# Substitutions in an antibody Fv against Gar1

The target was the H/ACA RNA-protein complex protein Gar1 from a Candidatus Bathyarchaeota archaeon.

Target sequence: MRRIGRVLHMSPSEKAVIKTSRPLRIGENVFDENKKFVGKVFDVFGPVRTPYVEVDVKNRRASDLIGKMLYQLPSKRKKRSKKRK

Starting Fv, numbered sequentially along each chain: VH: DVQLQESGPSLVKPSQTLSLTCSVTGDDFARRNWSWIRKFPGNRLEYMGYVGPSGKTSYNPSLKSRISITRDTSKNQYYLDLNSVTTEDTATYYCANNRLAYWGQGTLVTVSA VL: DIVLTQSPATLSVTPGNSVSLSCRASQSILEFLHWYQQKSHESPRLLIKFASELESGIPSRFSGSGSGTDFTLSINSVETEDFGMYFCQQSYSNPVTFGGGTKLEIK

All structures and binding outcomes described here came from prediction, and none was measured.

## Variant 1: VL E to R at position 31 and Y to S at position 92

The first variant altered VL E31, which formed a salt bridge with target K19 and both hydrogen-bonded to and packed against target Y52. It also replaced VL Y92, which lay against target H9 and hydrogen-bonded to it through the backbone.

The predicted effect on binding was a large impairment, so the starting Fv remained the working design. No reliable pose emerged. Arginine may have repelled K19, and serine was probably too small to cover H9, but the two effects could not be separated.

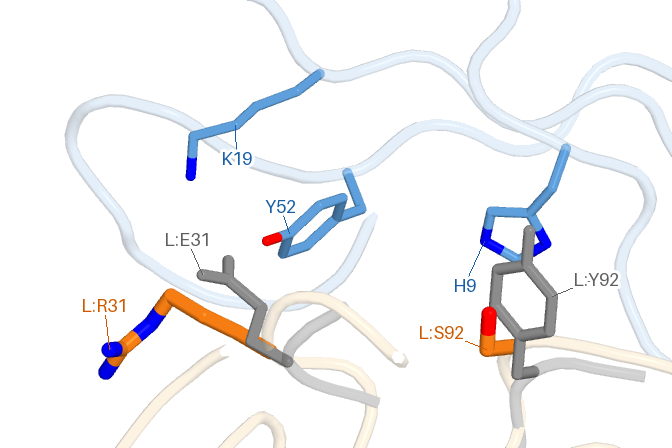
VL E to R at position 31 and Y to S at position 92 are shown with target H9, K19 and Y52, with old side chains gray, new ones orange and target residues blue. Dashes in these pictures mark polar contacts in a single prediction; the text counts only contacts that most of the models share.

## Variant 2: VH R to D at position 99 and VL F to L at position 32

VH R99, here changed to aspartate, formed salt bridges with target D43 and E54 and packed against target F45. VL F32, changed to leucine, contacted target H9, V17 and Y52.

Modelling suggested that the pair greatly hindered recognition of the target, and it was discarded. The complex could not be placed with confidence. Aspartate beside two acidic residues would be expected to repel them, although losing the aromatic ring may also have mattered.

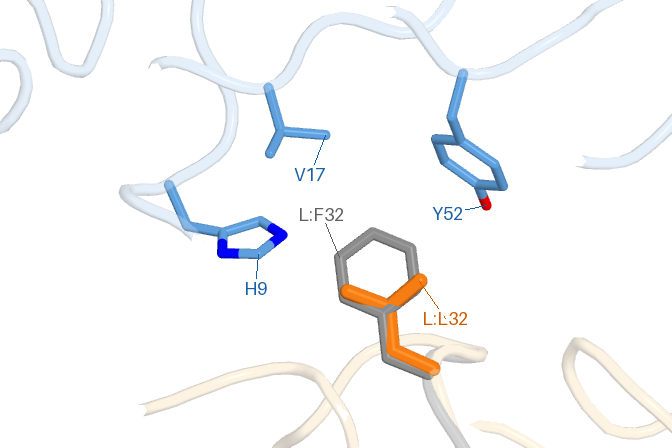
VL F to L at position 32 is overlaid on the earlier design's pose with target H9, V17 and Y52.

## Variant 3: VL F to N at position 50

Asparagine replaced VL F50, a CDR-L2 residue that rested against target F45, G46 and Y52.

This substitution appeared to leave predicted affinity higher, and the variant became the working design. N50 touched only Y52, but VH R31 gained packing against target I26 and VH R32 gained a salt bridge with target D43. The smaller side chain may have let the Fv settle differently, so that a local loss was repaid elsewhere.

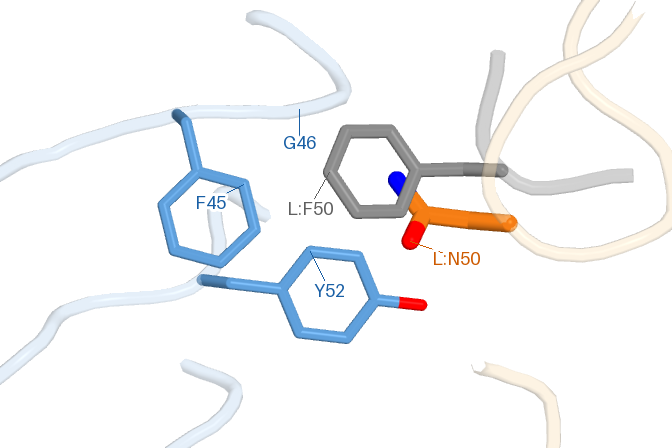
VL F to N at position 50 is shown with target F45, G46 and Y52.

## Variant 4: VH R to V at position 31 and N to R at position 33; VL Y to H at position 92

VH R31 packed against target I26 and hydrogen-bonded to the backbone of target F42, while VH N33 only grazed target S13 and F42. They became valine and arginine, and histidine replaced VL Y92 against target H9.

The computed verdict was a severe impairment, and the working design was retained. With no dependable pose, the cause stayed uncertain. Lost R31 contacts, crowding by R33 and poorer packing on H9 were all plausible.

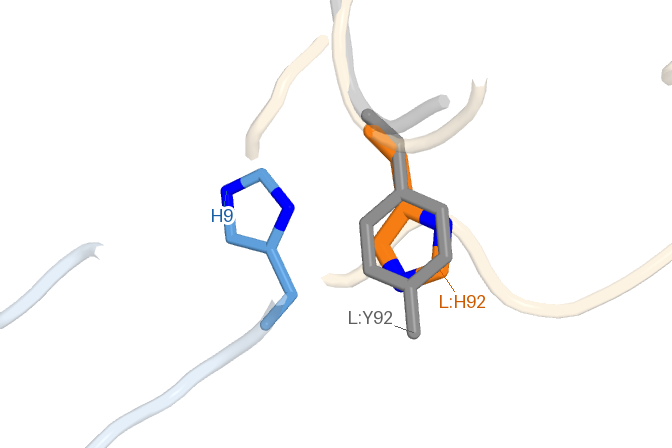
VL Y to H at position 92 is overlaid on the earlier design's pose with target H9.

## Variant 5: VH R to L at position 99 and VL V to M at position 96

Leucine replaced VH R99, the partner of target D43, E54 and F45. Methionine replaced VL V96, which sat against target P12.

The model suggested that these substitutions strongly hindered recognition, and neither was kept. Again the binding geometry was unresolved. Leucine could not form salt bridges, a likely cost, while the effect of methionine could not be read independently.

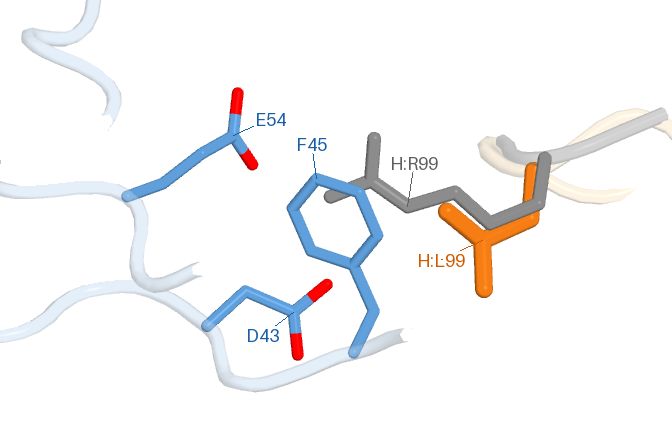
VH R to L at position 99 is overlaid on the earlier design's pose with target D43, F45 and E54.

## Variant 6: VL E to L at position 53, Y to F at position 92 and N to A at position 94

This variant removed polar groups from VL E53, Y92 and N94. These residues packed against target G46 and P47, target H9, and target P12, respectively.

Predicted affinity came out much higher, and all three substitutions entered the working design. Each new residue kept its predecessor's contacts, including the backbone hydrogen bond to H9. VH N33 gained packing on target F42 and VL F32 on target F45, while VL E31 lost its packing on target Y52. Nonpolar side chains probably cost less to bury against the prolines and the histidine ring, although no single substitution could be credited.

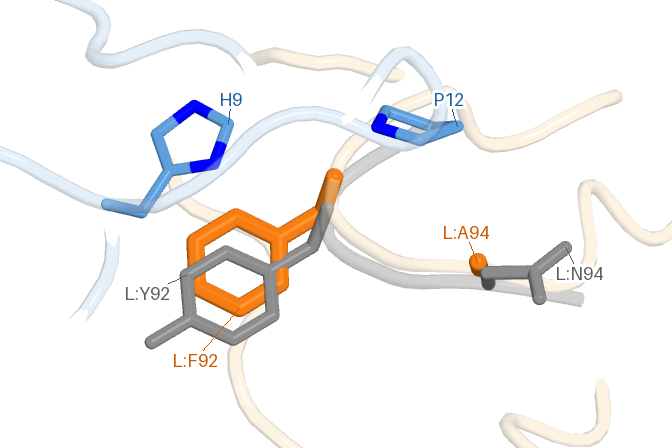
VL Y to F at position 92 and N to A at position 94 are shown with target H9 and P12.

## Variant 7: VH P to S at position 53

Serine replaced VH P53, whose ring lay against target F42.

The predicted result was an impairment, and proline was retained. S53 made no consistent contact with the target, although VH R31 gained a hydrogen bond to the F42 backbone. Proline probably offered a compact nonpolar surface, and perhaps a firmer CDR-H2 loop, that serine lacked.

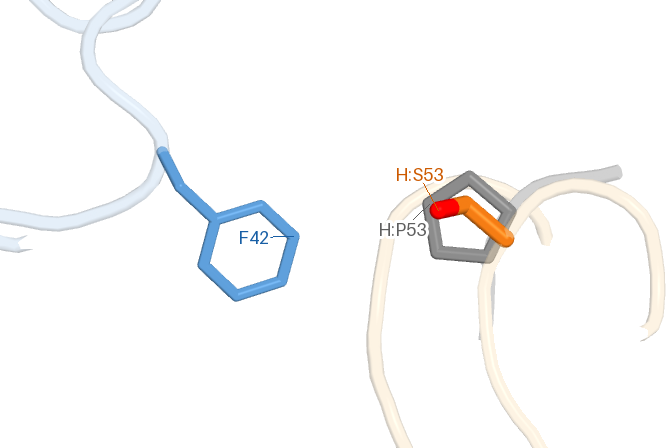
VH P to S at position 53 is shown with target F42.

## Variant 8: VH R to Y at position 99

Tyrosine alone was substituted for VH R99, which bridged target D43 and E54 beside target F45.

Modelling suggested that this greatly hindered recognition, so arginine stayed. Y99 packed against and hydrogen-bonded to D43, but the E54 and F45 contacts disappeared. VH N33 and N98 also lost hydrogen bonds to target S13. A neutral hydroxyl was apparently a poor replacement for a positive charge between acidic residues.

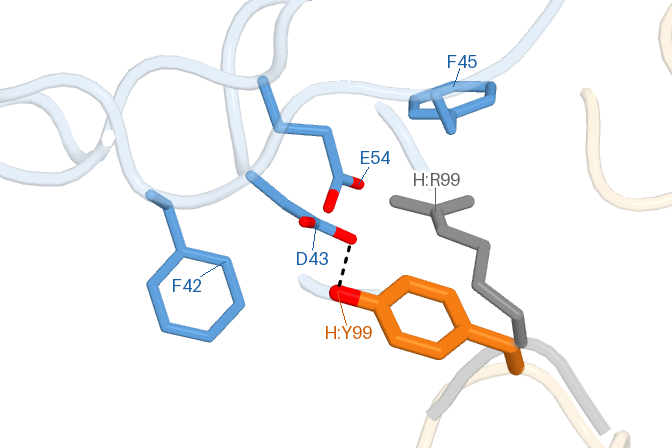
VH R to Y at position 99 is shown with target F42, D43, F45 and E54.

## Variant 9: VH N to G at position 33 and P to Y at position 53

VH N33 and P53 both touched target F42, and N33 also hydrogen-bonded to target S13. They became glycine and tyrosine.

The pair seemed to leave computed affinity far lower and was set aside. Y53 still packed on F42, but G33 had no lasting contact, and VL N50 lost touch with target Y52. Glycine may have left a gap that the larger ring at position 53 could not make good.

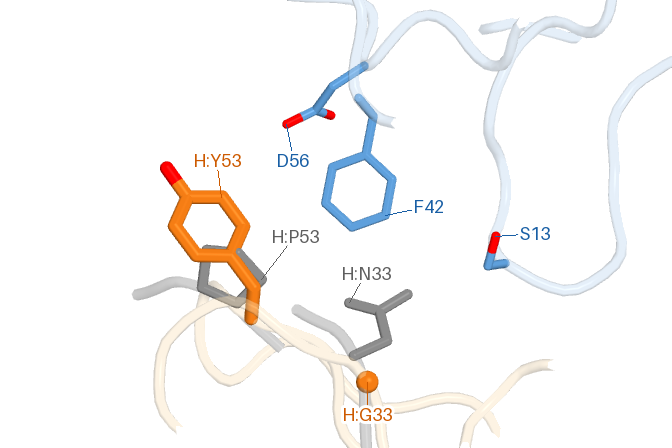
VH N to G at position 33 and P to Y at position 53 are shown with target S13, F42 and D56.

## Variant 10: VL F to L at position 32

Leucine was now tested alone in place of VL F32, which contacted target H9, V17, F45 and Y52.

An impairment of binding was predicted, and phenylalanine remained. L32 kept the aromatic partners but missed V17. VL L30 gained contact with target L8, whereas VH N33 and P53 lost target F42 and VL N50 lost Y52. The broad, flat ring probably filled this site better and helped to seat both chains.

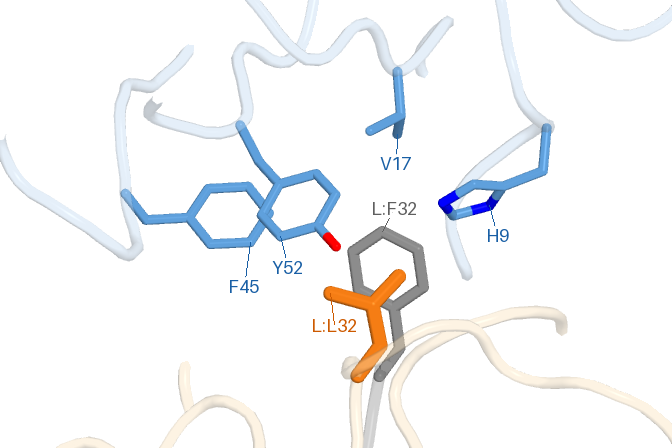
VL F to L at position 32 is shown with target H9, V17, F45 and Y52.

## Variant 11: VH Y to E at position 50 and S to L at position 58; VL E to D at position 31

VH Y50 packed on target S13 and hydrogen-bonded to its backbone, and VH S58 just brushed target E14. They became glutamate and leucine. Aspartate replaced VL E31, the partner of target K19 and Y52.

The model suggested that this combination hindered recognition, and it was not adopted. E50 still touched S13, and L58 packed on S13 and E14, but the hydrogen bonds to S13 from VH positions 33, 50 and 98 were gone. D31 hydrogen-bonded to and packed on Y52 without reaching K19. The added packing probably failed to offset the lost polar contacts.

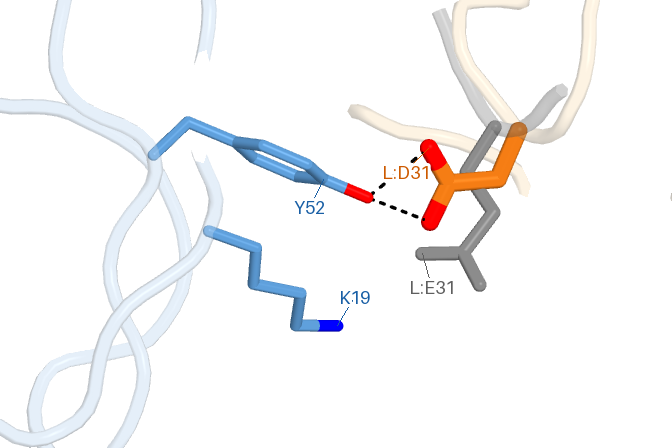
VL E to D at position 31 is shown with target K19 and Y52.

## Variant 12: VH R to L at position 99

Leucine returned, this time alone, in place of VH R99 and its contacts with target D43, E54 and F45.

Predicted affinity was left far lower, and the working design stood. L99 packed on F45 but formed neither salt bridge. VH N33 and N98 lost their hydrogen bonds to target S13, while VL E31 regained packing on target Y52. Because F45 packing survived, the missing charge was the likeliest explanation.

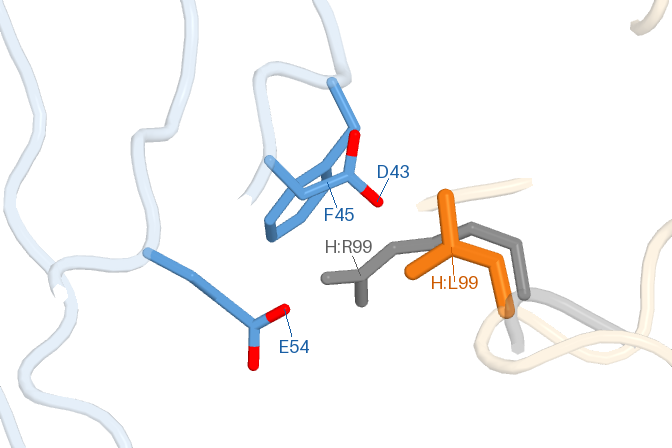
VH R to L at position 99 is shown with target D43, F45 and E54.

## Variant 13: VL F to N at position 32 and L to W at position 53

Asparagine replaced VL F32 among target H9, V17, F45 and Y52. Tryptophan replaced VL L53 against target G46 and P47.

The computed outcome was a large impairment, and both substitutions were dropped. No trustworthy pose was obtained. Since even leucine had fared worse than F32, a small polar residue was a likely liability, though tryptophan may also have crowded the target loop.

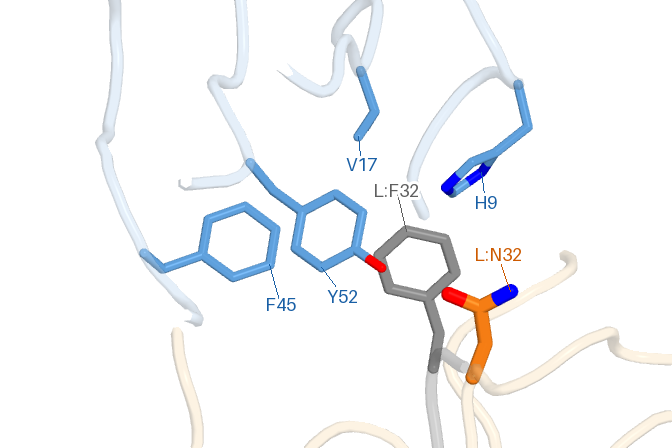
VL F to N at position 32 is overlaid on the earlier design's pose with target H9, V17, F45 and Y52.

## Variant 14: VH N to D at position 98 and R to K at position 99; VL V to L at position 96

Aspartate replaced VH N98, which hydrogen-bonded to target S13. Lysine replaced VH R99 at target D43, E54 and F45, and leucine replaced VL V96 at target P12.

Modelling suggested that the set greatly hindered recognition, and none of it was carried forward. K99 and L96 preserved their predecessors' contacts, but D98 brought a negative charge close to D43. VH N33 and Y50 lost hydrogen bonds to S13 and VL F32 lost F45, despite gains by VH R31 and VL E31. Charge repulsion was a plausible cause, leaving the suitability of lysine undecided.

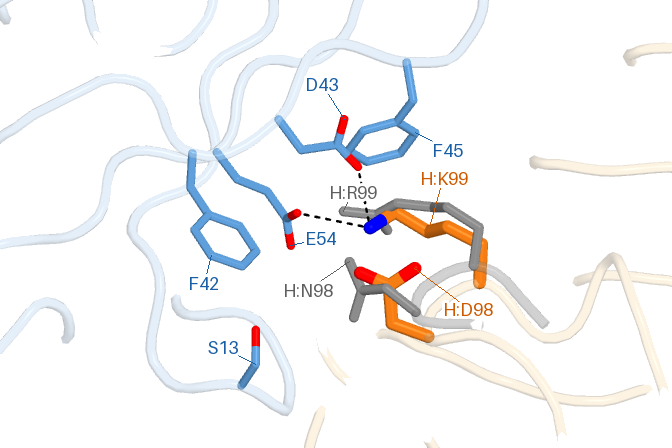
VH N to D at position 98 and R to K at position 99 are shown with target S13, F42, D43, F45 and E54.

## Variant 15: VH N to I at position 33 and VL L to M at position 30

Isoleucine replaced VH N33, which hydrogen-bonded to target S13 and packed on target F42. Methionine replaced VL L30, which made only glancing contact with target L8 and H9.

The pair appeared to leave predicted affinity higher, and it joined the working design. I33 packed on F42 and M30 on L8. The S13 hydrogen bonds from VH positions 33 and 98 were lost, as were the contacts of VL F32 with target V17 and VL N50 with target Y52. Better nonpolar matching at either or both sites may have outweighed these losses, though the contacts alone did not establish this.

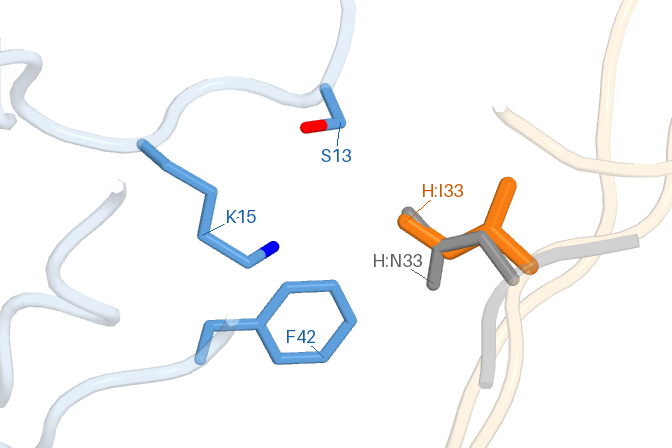
VH N to I at position 33 is shown with target S13, K15 and F42.

## Variant 16: VH I to V at position 33; VL S to M at position 91 and F to P at position 92

Valine replaced VH I33 against target F42. Methionine replaced VL S91, which scarcely reached target H9 and P12, and proline replaced VL F92, with its packing and backbone hydrogen bond to H9.

A severe impairment was predicted, and the working design was unchanged. The variant yielded no convincing pose. Proline removed the aromatic ring and may have distorted the backbone facing H9, but the other substitutions could have contributed.

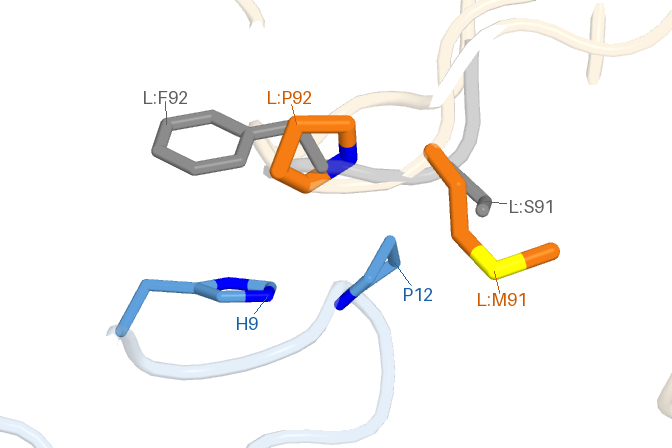
VL S to M at position 91 and F to P at position 92 are overlaid on the earlier design's pose with target H9 and P12.

## The resulting design and what the predictions favored

Variant 15 was the best design overall, with a confidently modelled interface and far better predicted binding than the starting Fv. It carried VH I33 and VL M30, N50, L53, F92 and A94.

Final sequence: VH: DVQLQESGPSLVKPSQTLSLTCSVTGDDFARRIWSWIRKFPGNRLEYMGYVGPSGKTSYNPSLKSRISITRDTSKNQYYLDLNSVTTEDTATYYCANNRLAYWGQGTLVTVSA VL: DIVLTQSPATLSVTPGNSVSLSCRASQSIMEFLHWYQQKSHESPRLLIKNASLLESGIPSRFSGSGSGTDFTLSINSVETEDFGMYFCQQSFSAPVTFGGGTKLEIK

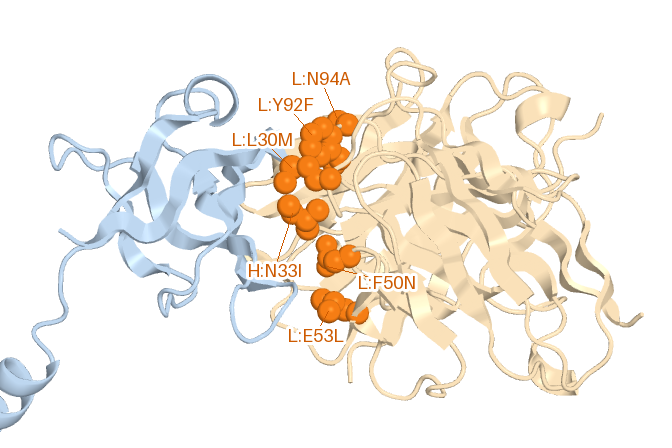
The whole final complex is shown with the target pale blue, the binder pale orange and side chains that differ from the start as orange spheres.

The predictions most clearly favored arginine at VH position 99, pairing with target D43 and E54 while lying against target F45. They also favored phenylalanine at VL position 32, among target H9, F45 and Y52, and proline at VH position 53, against target F42. At VL position 50, the smaller asparagine was preferred to phenylalanine.

Around these positions, the favored combinations were largely nonpolar. VH I33 met target F42, VL M30 met target L8, VL L53 met target G46 and P47, VL F92 met target H9, and VL A94 and V96 met target P12. Polar contacts persisted from VH Y50 to the target S13 backbone, from VL E31 to target Y52, and from VH K56 to target E14, although K56 also lay near the like charge of target K15.

The predictions argued against removing the positive charge at VH position 99, shrinking the ring at VL position 32, or placing serine at VH position 53. With less certainty, because the substitutions came in groups, they also disfavored acidic residues near target D43, a positive charge facing target K19, and small or polar replacements for the ring against target H9.